The target here is the capsid protein, possibly just one domain of it.

Target sequence: MDEPKILPEWRQAVRDFLQEGFKAGDVISKAWLEEHFEIRALDEDEQMTAAEYQERQFKWLQCIDSFRAELLEEHQIYLANVHGTGYRLVPPGDQTAVAQDRFEAQVRKAYKQTDKTLRNVRLAELTDDERRKNVDAIAKLSMLRGMHKGLLE
Starting binder, a 78-residue minibinder: SKEKEIAFEIALLIIDAADSNLKEMMGKPKPTIDDLLEFIAFAFRNSSPENKERLEKAIRKSKFLKDPEILRRVVDFM

Predicted complex (target, then binder):
Amino acid sequence: MDEPKILPEWRQAVRDFLQEGFKAGDVISKAWLEEHFEIRALDEDEQMTAAEYQERQFKWLQCIDSFRAELLEEHQIYLANVHGTGYRLVPPGDQTAVAQDRFEAQVRKAYKQTDKTLRNVRLAELTDDERRKNVDAIAKLSMLRGMHKGLLE
Amino acid sequence: SKEKEIAFEIALLIIDAADSNLKEMMGKPKPTIDDLLEFIAFAFRNSSPENKERLEKAIRKSKFLKDPEILRRVVDFM
């Protein structure tokens, strides 16, 4: 006899979320999520080894990514990160504009910032290998722009 | 999609650039670093399952992102 497997923490958190009755505009706190993912809170008094800390961070990453994806794909609930606070249920009327403008703007911003960073390295402090990587990165970024000019102006 | 692949590739380039310029990167203003971290999180969120695994591996290997404070901040943007 095999027991039914225990639900991943994020799946139980989805069930708990749906039972809680959150409404559009509500913010789900990080604390609520930590409790329902069964993940240790990041307090100043937290006693973790470096390895435990790293694994906690990657477990959080996996849980929040899966939680948001399940709510969006199976329940049409879009959560937006409110940095430092938690996640807001975006009203459906706002969802298309938020998603569309955010994606293209973020890609353009990151492209420009990456290009600036790569082209303003102080070469005197680089090893030969690091200099080669810099040149390769600049070339790859240029290639991406050439392939997708409409997006990466 | 094509746009999601571009975001993924740019995120890898950000990580590579940061690792190649670690001393300079650690000296940059916090808002400048946070813009890059926010994009890495954004790219992760929009990546295929395969590319999420590749980004996680890149983050784990990164000299820049293995700093506990930097790791916390990128994870906070997810």
């Amino acid at each position: 006899m095999d027991e039914p497997k225990i639900l991943p923490e994020w799946r139980q958190a989805v069930r708990d979320f749906l039972q809680e009755g959150f409404k559009a505009g509500d913010v789900i706190s990080k604390a609520w999520l930590e409790e329902h993912f069964e993940i240790r809170a990041l307090d100043e008094d937290e006693q973790m080894t470096a390895a435990e800390y790293q694994e906690r961070q990657f477990k959080w990453l996996q849980c929040i990514d899966s939680f948001r994806a399940e709510l969006l794909e199976e329940h049409q609930i879009y959560l937006a990160n409110v940095h430092g606070t938690g996640y807001r249920l975006v009203p459906p009327g706002d969802q298309t504009a938020v998603a569309q403008d955010r994606f293209e703007a973020q890609v353009r911003k990151a492209y420009k910032q990456t290009d600036k960073t790569l082209r303003n390295v102080r070469l005197a402090e680089l090893t030969d290998d690091e200099r080669r990587k810099n040149v390769d990165a600049i070339a790859k970024l240029s290639m991406l722009r050439g392939m997708h000019k409409g997006l990466l102006e | 999609s094509k746009e999601k692949e571009i975001a993924f590739e740019i995120a890898l380039l950000i990580i590579d650039a940061a690792d190649s310029n670690l001393k300079e990167m650690m000296g940059k203003p916090k808002p400048t670093i946070d813009d890059l971290l926010e994009f890495i999180a954004f790219a992760f969120r929009n990546s295929s399952p395969e590319n999420k695994e590749r980004l996680e591996k890149a983050i784990r290997k990164s000299k820049f992102l293995k700093d506990p404070e930097i790791l916390r901040r990128v994870v906070d943007f997810m």

Every structure below is a computed model, and whether an edit helped or hurt binding was likewise predicted by computation, never checked by measurement.

The first step was A7V, in helix 1 of the binder. If A7V is made in the starting design, binding to the target is predicted to be better. A7 made only marginal contact with the target's V107, while V7 packed against the target's F103. The likely reason is size: valine offers more hydrophobic surface than alanine next to an aromatic ring. A7V was carried forward, so the parent now had V7.

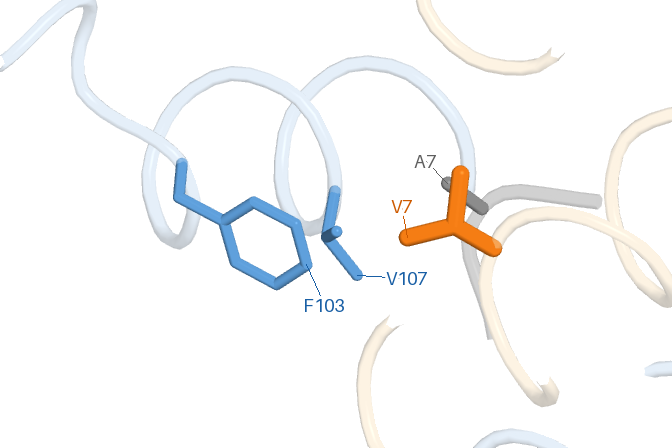
Close-up of A7V with the target's F103 and V107; the old side chain is gray, the new one orange and the target's residues blue. Here and below, any dashes link polar atoms that lie close in one sampled model; the text follows the consensus of the predictions, so the two can differ.

Next came L13F, also in helix 1. Mutant: L13F; predicted classification: affinity-reducing. In the parent, L13 sat against A137, K140 and L141 of the target. F13 kept A137 and K140 but lost L141, and nearby I10 and A17 each lost a contact too. Leucine and phenylalanine are both hydrophobic, so the problem was probably the size and shape of the ring. The parent stayed as it was, with L13.

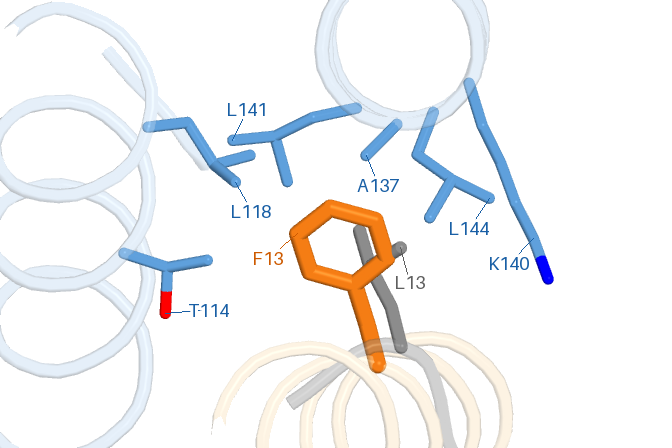
Close-up of L13F with the target's T114, L118, A137, K140, L141 and L144.

The third step paired R60D in helix 3 with R72M in helix 4. Against the parent, the R60D/R72M variant was predicted to lose on affinity, and by a lot. R60 had formed a salt bridge with the target's E55 and packed on F58; D60 kept only a hydrogen bond to Q54. R72 had touched L42, and M72 touched Q57 instead. Putting a negative charge where a positive one had faced E55 is a plausible cause, though the two edits were never separated. Neither was kept.

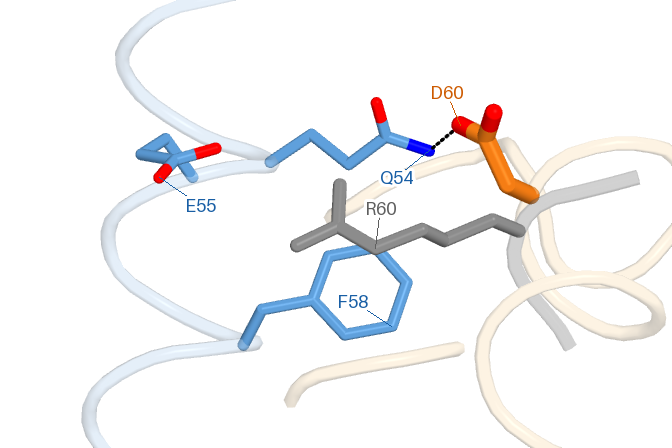
Close-up of R60D with the target's Q54, E55 and F58.

Then E24H, in the loop after helix 1, was combined with F39I in helix 2. Introducing E24H/F39I was predicted to raise binding to the target. E24 had sat at the edge of N120, V121 and R122. H24 made a side-chain hydrogen bond to the backbone of the target's E125 and packed on E125 and L126. At position 39 the contacts shrank: F39 had touched Q106 and A110, I39 only A110. The new histidine contacts may have helped, but the gain belongs to the pair, since neither edit was tried alone. Both were carried forward, giving a parent with V7, H24 and I39.

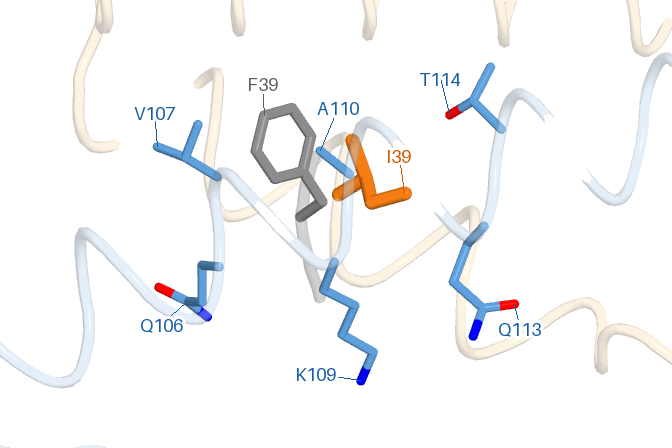
Close-up of F39I with the target's Q106, V107, K109, A110, Q113 and T114.

F77W came next, near the end of helix 4. Relative to the parent, F77W was predicted to make the interaction with the target neither stronger nor weaker. F77 held N81 through a backbone hydrogen bond and packed on H83, and W77 did both as well. One large aromatic side chain seems to have stood in for another. The model also lacked H24's hydrogen bond to E125 and the salt bridge from E9 to the target's K140, with no predicted penalty, so a single missing contact shouldn't be over-read. With no gain to show, the edit was dropped and F77 stayed.

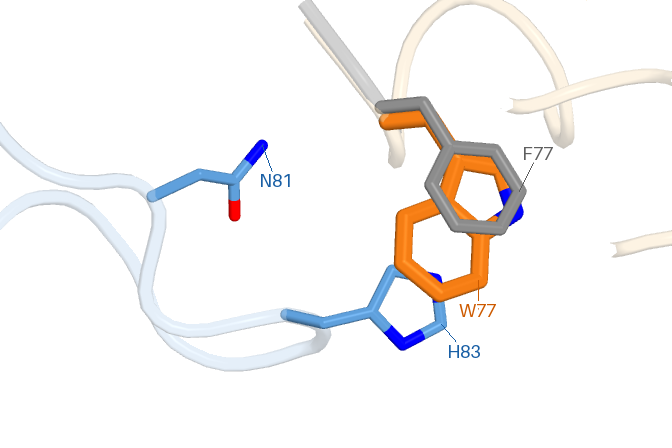
Close-up of F77W with the target's N81 and H83.

L13F was then tried again, this time on the parent with H24 and I39. On the matter of L13F, binding was predicted to suffer, and badly. F13 packed on K140, L141 and L144, so it exchanged A137 for L144 and touched as many target residues as L13 did. The loss therefore isn't a matter of fewer neighbors; a bulky ring fitting poorly into leucine's place remains the likeliest reading. L13 stayed.

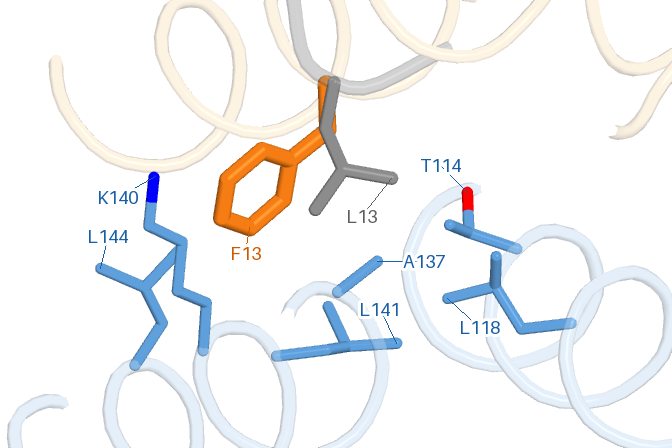
Close-up of L13F, on the updated parent, with the target's T114, L118, A137, K140, L141 and L144.

The following step added a second helix 1 edit, giving E3A/L13F. If E3A/L13F is made, binding to the target is predicted to be much poorer. E3 had packed on F103 and H148 and hydrogen-bonded to H148; A3 kept only F103. F13 shifted to T114, L118 and A137, losing K140 and L141. Alanine is too short and nonpolar to replace what glutamate did at H148, but L13F had already looked harmful alone, so E3A's share can't be read from this step. The parent was unchanged.

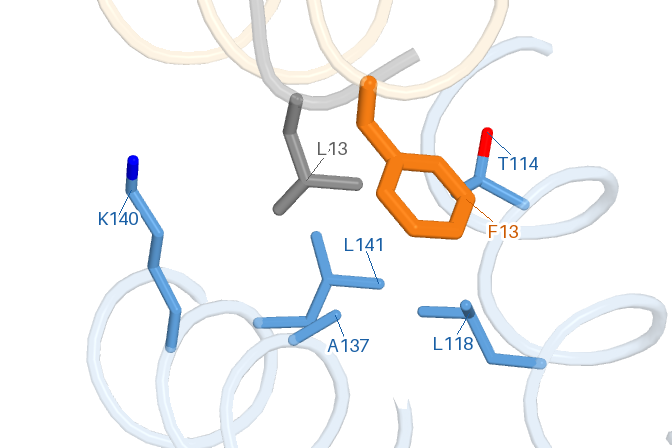
Close-up of L13F, made together with E3A, with the target's T114, L118, A137, K140 and L141.

L13F appeared once more, now with I39F, which puts back the phenylalanine that helix 2 started with. Mutant: L13F/I39F; predicted classification: strongly affinity-reducing. On paper the contacts grew. F13 reached T114, L118, A137, K140, L141 and L144, and F39 touched Q106, V107 and A110 where I39 had touched only A110. More contacts did not mean better predicted binding, and they don't explain the drop. Crowding by two large rings is a possibility, no more. L13 and I39 were retained.

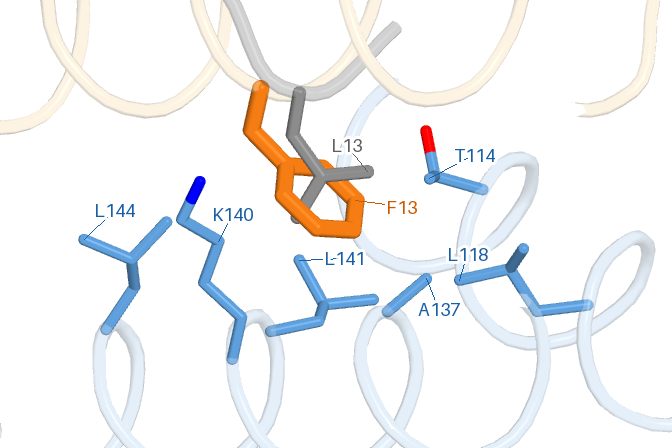
Close-up of L13F, made together with I39F, with the target's T114, L118, A137, K140, L141 and L144.

The next pair, R45Q/N46Q, sat at the end of helix 2. Against the parent, the R45Q/N46Q variant was predicted to lose on affinity. R45 lay close to the target's R68, two like charges, and Q45 removed that repulsion while making only slight contact with D65, R68 and R102. Q46 packed on F103 just as N46 had. Relieving a charge clash might have been expected to help, so the local contacts leave this result unexplained. Both original residues stayed.

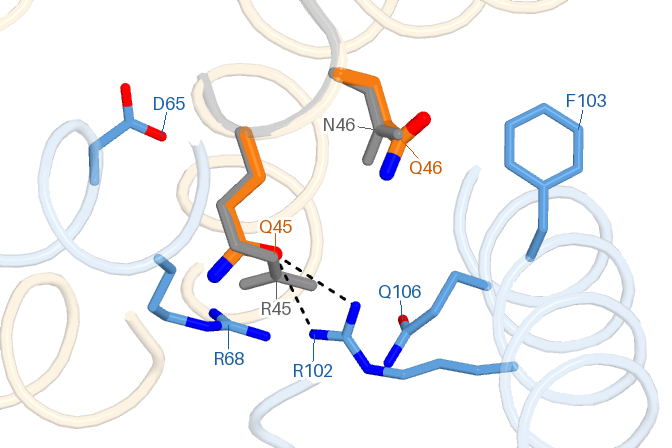
Close-up of R45Q/N46Q with the target's D65, R68, R102, F103 and Q106.

I14Y went back to helix 1. Introducing I14Y was predicted to lower binding to the target. I14 packed on T114; Y14 kept that and added Q113. Meanwhile, I10 lost its contact with L141 and H24 lost its hydrogen bond to E125. Tyrosine is larger and more polar than isoleucine, which may suit this mostly greasy helix face less well despite the extra neighbor. I14 stayed in the parent.

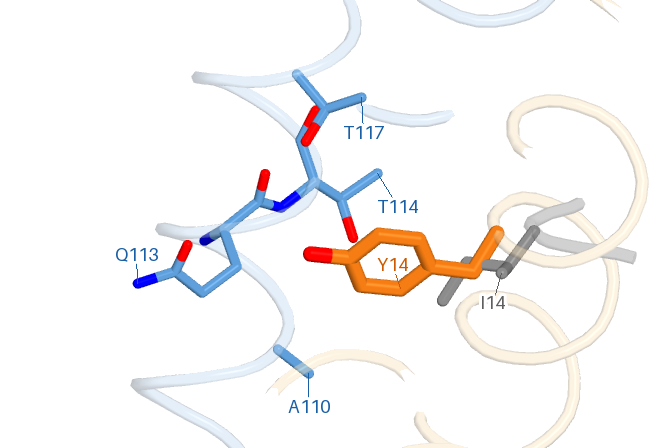
Close-up of I14Y with the target's A110, Q113, T114 and T117.

K2V/E9F followed, both in helix 1. Relative to the parent, K2V/E9F was predicted to make the interaction with the target much weaker. K2 had only brushed M147, whereas V2 packed on H148. E9 had formed a salt bridge with K140 and packed on L144; F9 kept L144 alone. The lost charge pairing with K140 is the plainest candidate, but the edits were tested only together. Neither went forward.

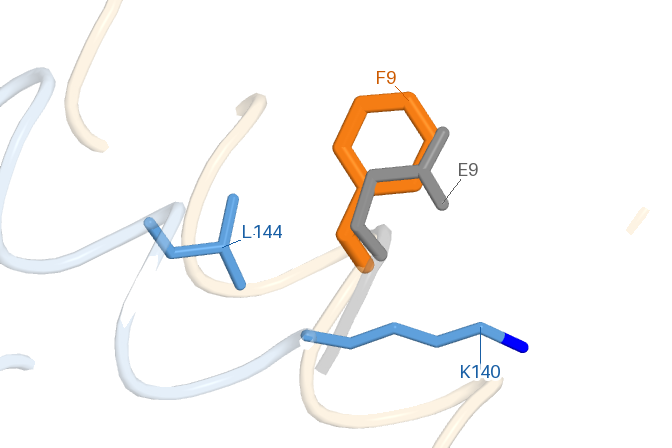
Close-up of E9F with the target's K140 and L144.

The next step put tyrosine at two places, E56Y in helix 3 and L71Y in helix 4. On the matter of E56Y/L71Y, binding was predicted to suffer heavily. In the parent, E56 packed on F58 and hydrogen-bonded to Q62, while L71 packed on Q57 and F58. With both tyrosines in place, the modelling didn't settle on a trustworthy position for the binder, so there are no new contacts to interpret. Two bulky replacements around the target's F58 may have been too much, but which one mattered is unknown. E56 and L71 stayed.

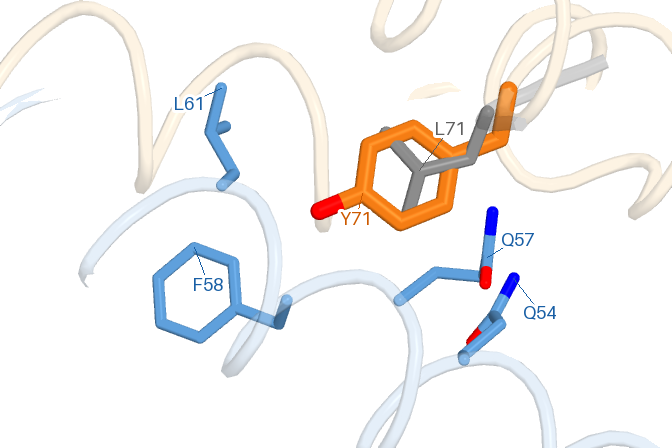
Close-up of L71Y with the target's Q54, Q57, F58 and L61.

D35E/E38I changed two acidic positions in helix 2. If D35E/E38I is made, binding to the target is predicted to be far poorer. D35 had packed on Q113, and E35 hardly reached it. E38 had been loosely near the target's K109, and I38 found no lasting contact. E38I removes a negative charge close to a lysine, a reasonable partial explanation, but the visible changes look small for so large a drop. The parent kept D35 and E38.

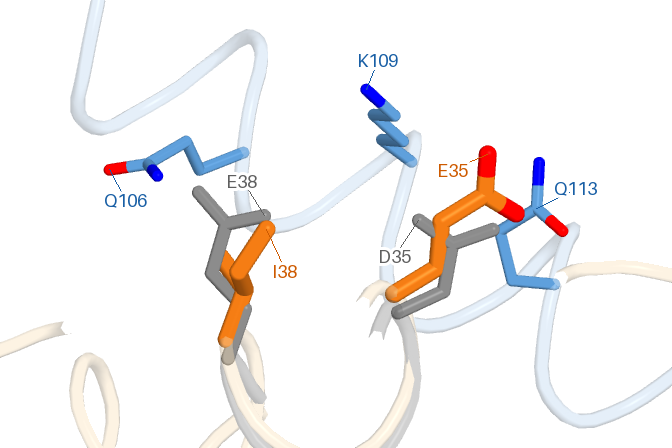
Close-up of D35E/E38I with the target's Q106, K109 and Q113.

K23Y, in the loop after helix 1, was paired with I59V in helix 3. Mutant: K23Y/I59V; predicted classification: strongly affinity-reducing. K23 had made a salt bridge with the target's E130, and Y23 made no steady contact at all. V59 still packed on F58, as I59 had, though it is a slightly smaller side chain. Losing the positive charge opposite E130 is the clearest change, but the step doesn't isolate it. Both edits were rejected.

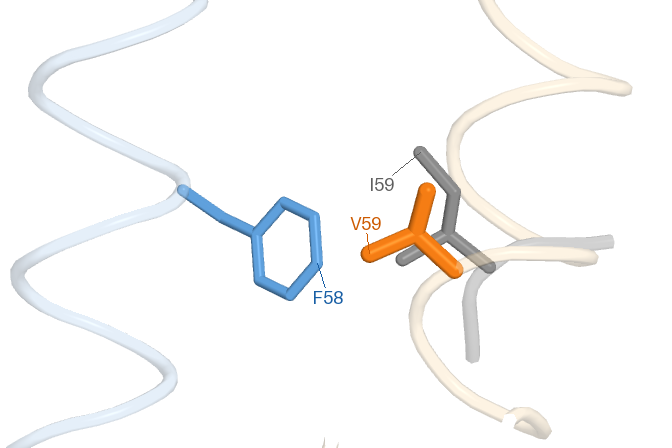
Close-up of I59V with the target's F58.

K4F in helix 1 was then joined with F44I in helix 2. Against the parent, the K4F/F44I variant was predicted to lose on affinity by a wide margin. F4 packed on F103, just as K4 had. F44, however, had packed on L61 and D65, and I44 kept only a faint contact with D65. A smaller side chain giving up hydrophobic contact with L61 probably contributed, with K4F's share left open. K4 and F44 remained.

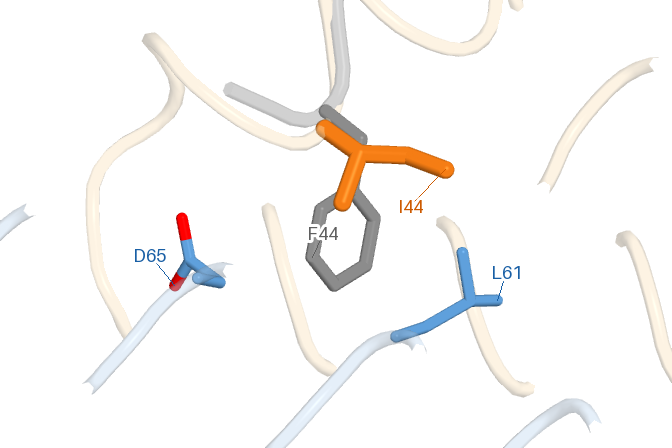
Close-up of F44I with the target's L61 and D65.

The next step was E3G in helix 1 with P68A in helix 4. Introducing E3G/P68A was predicted to lower binding to the target sharply. Glycine has no side chain to offer, so the hydrogen bond to H148 vanished and G3 made only slight contact with F103, V107 and L151. A68 still packed on Y53 but lost Q54. The loss at position 3 looks like the larger one, though the pair can't be split from this step. The parent stayed put.

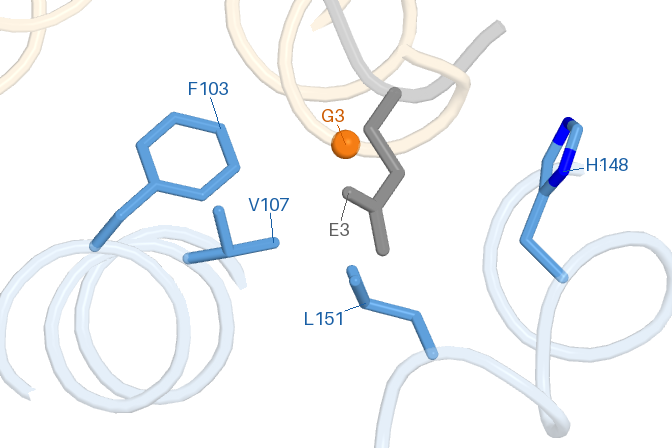
Close-up of E3G with the target's F103, V107, H148 and L151.

L13Y tested a different aromatic residue in the middle of helix 1. Relative to the parent, L13Y was predicted to make the interaction with the target weaker. Y13 packed on K140 and hydrogen-bonded to it, but gave up A137 and L141. A polar contact apparently didn't make up for lost hydrophobic packing, and the ring is again bulkier than leucine. L13 held its place.

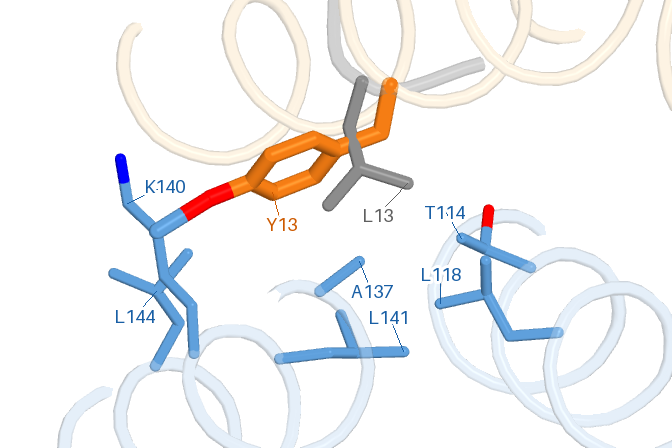
Close-up of L13Y with the target's T114, L118, A137, K140, L141 and L144.

E3Q was made by itself, which makes it useful. On the matter of E3Q, binding was predicted to suffer greatly. Q3 is nearly the same size as E3 and still packed on F103 and H148, but the hydrogen bond to H148 was gone, and so was the negative charge. That suggests the carboxylate matters here more than the bulk. E3 was kept.

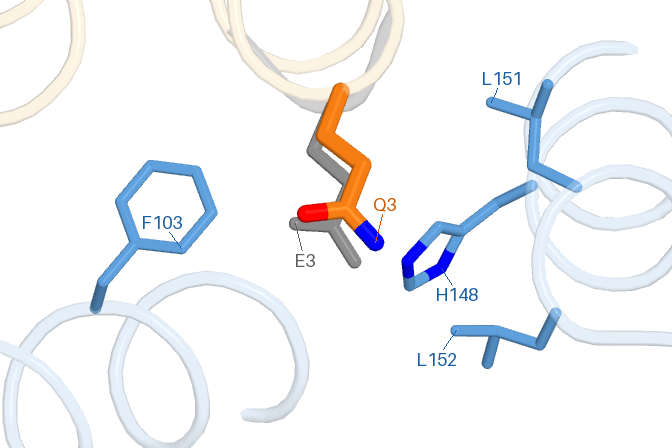
Close-up of E3Q with the target's F103, H148, L151 and L152.

The last step was K28L, in the loop before helix 2, with I39F. If K28L/I39F is made, binding to the target is predicted to be poorer. K28 sat near the target's R122, a like-charge pair, and L28 removed that but only grazed T117. F39 again touched Q106, V107 and A110, more than I39 did. Elsewhere, E9 lost its salt bridge with K140, and I10 lost T114. Neither the eased repulsion nor the wider packing paid off, and the contacts don't say which edit was to blame. The parent stood.

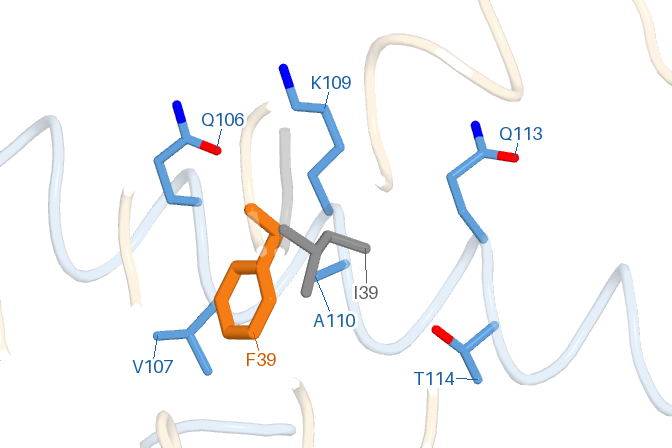
Close-up of I39F, made together with K28L, with the target's Q106, V107, K109, A110, Q113 and T114.

The overall best was therefore the starting design plus A7V, E24H and F39I, predicted to bind far better than the start.

Final binder: SKEKEIVFEIALLIIDAADSNLKHMMGKPKPTIDDLLEIIAFAFRNSSPENKERLEKAIRKSKFLKDPEILRRVVDFM

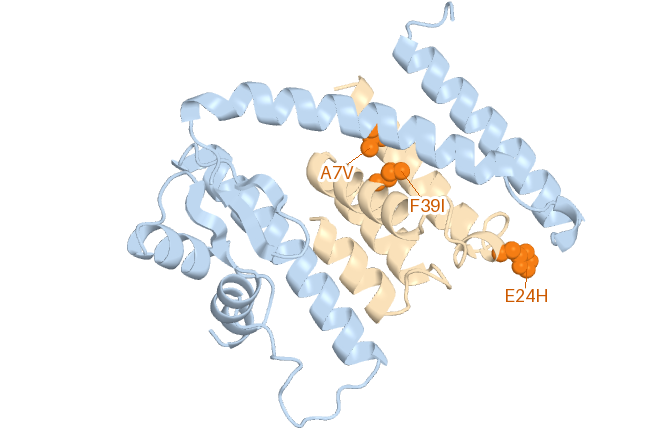
The whole final complex, with the target pale blue, the binder pale orange and the side chains that differ from the start shown as orange spheres.

So what does this target seem to want? The predictions favor a helix 1 with a hydrophobic stripe and acidic residues beside it. Position 13 is the best-tested spot: leucine, against A137, K140 and L141, beat phenylalanine and tyrosine every time, even when the ring touched more residues. Position 14 favored isoleucine over tyrosine, and position 7 favored valine over alanine. At position 3, keep glutamate, which meets H148; glutamine alone was costly, and the alanine and glycine variants fit that picture, though each came with another edit.

Charge matching is the second theme. E9 faces K140, K23 faces E130 and R60 faces E55, and the steps that removed or reversed those charges were all predicted to be much worse, though always with a second edit. K52 with D65 and D76 with K30 are further salt bridges in the final model, never tested. Removing a like-charge contact, as at R45 and K28, brought no predicted gain in the pairs tried.

Around the target's F58 and L61, the predictions favor keeping L71, I59 and F44 hydrophobic, with E56 near Q62; the evidence again comes from paired edits. Position 77 accepts either phenylalanine or tryptophan. Isoleucine at 39 and histidine at 24 arrived together, so their separate worth is open, though both steps that restored F39 alongside another edit were predicted to be worse. Above all, avoid squeezing larger aromatics into helix 1, and don't judge an edit by how many residues it touches.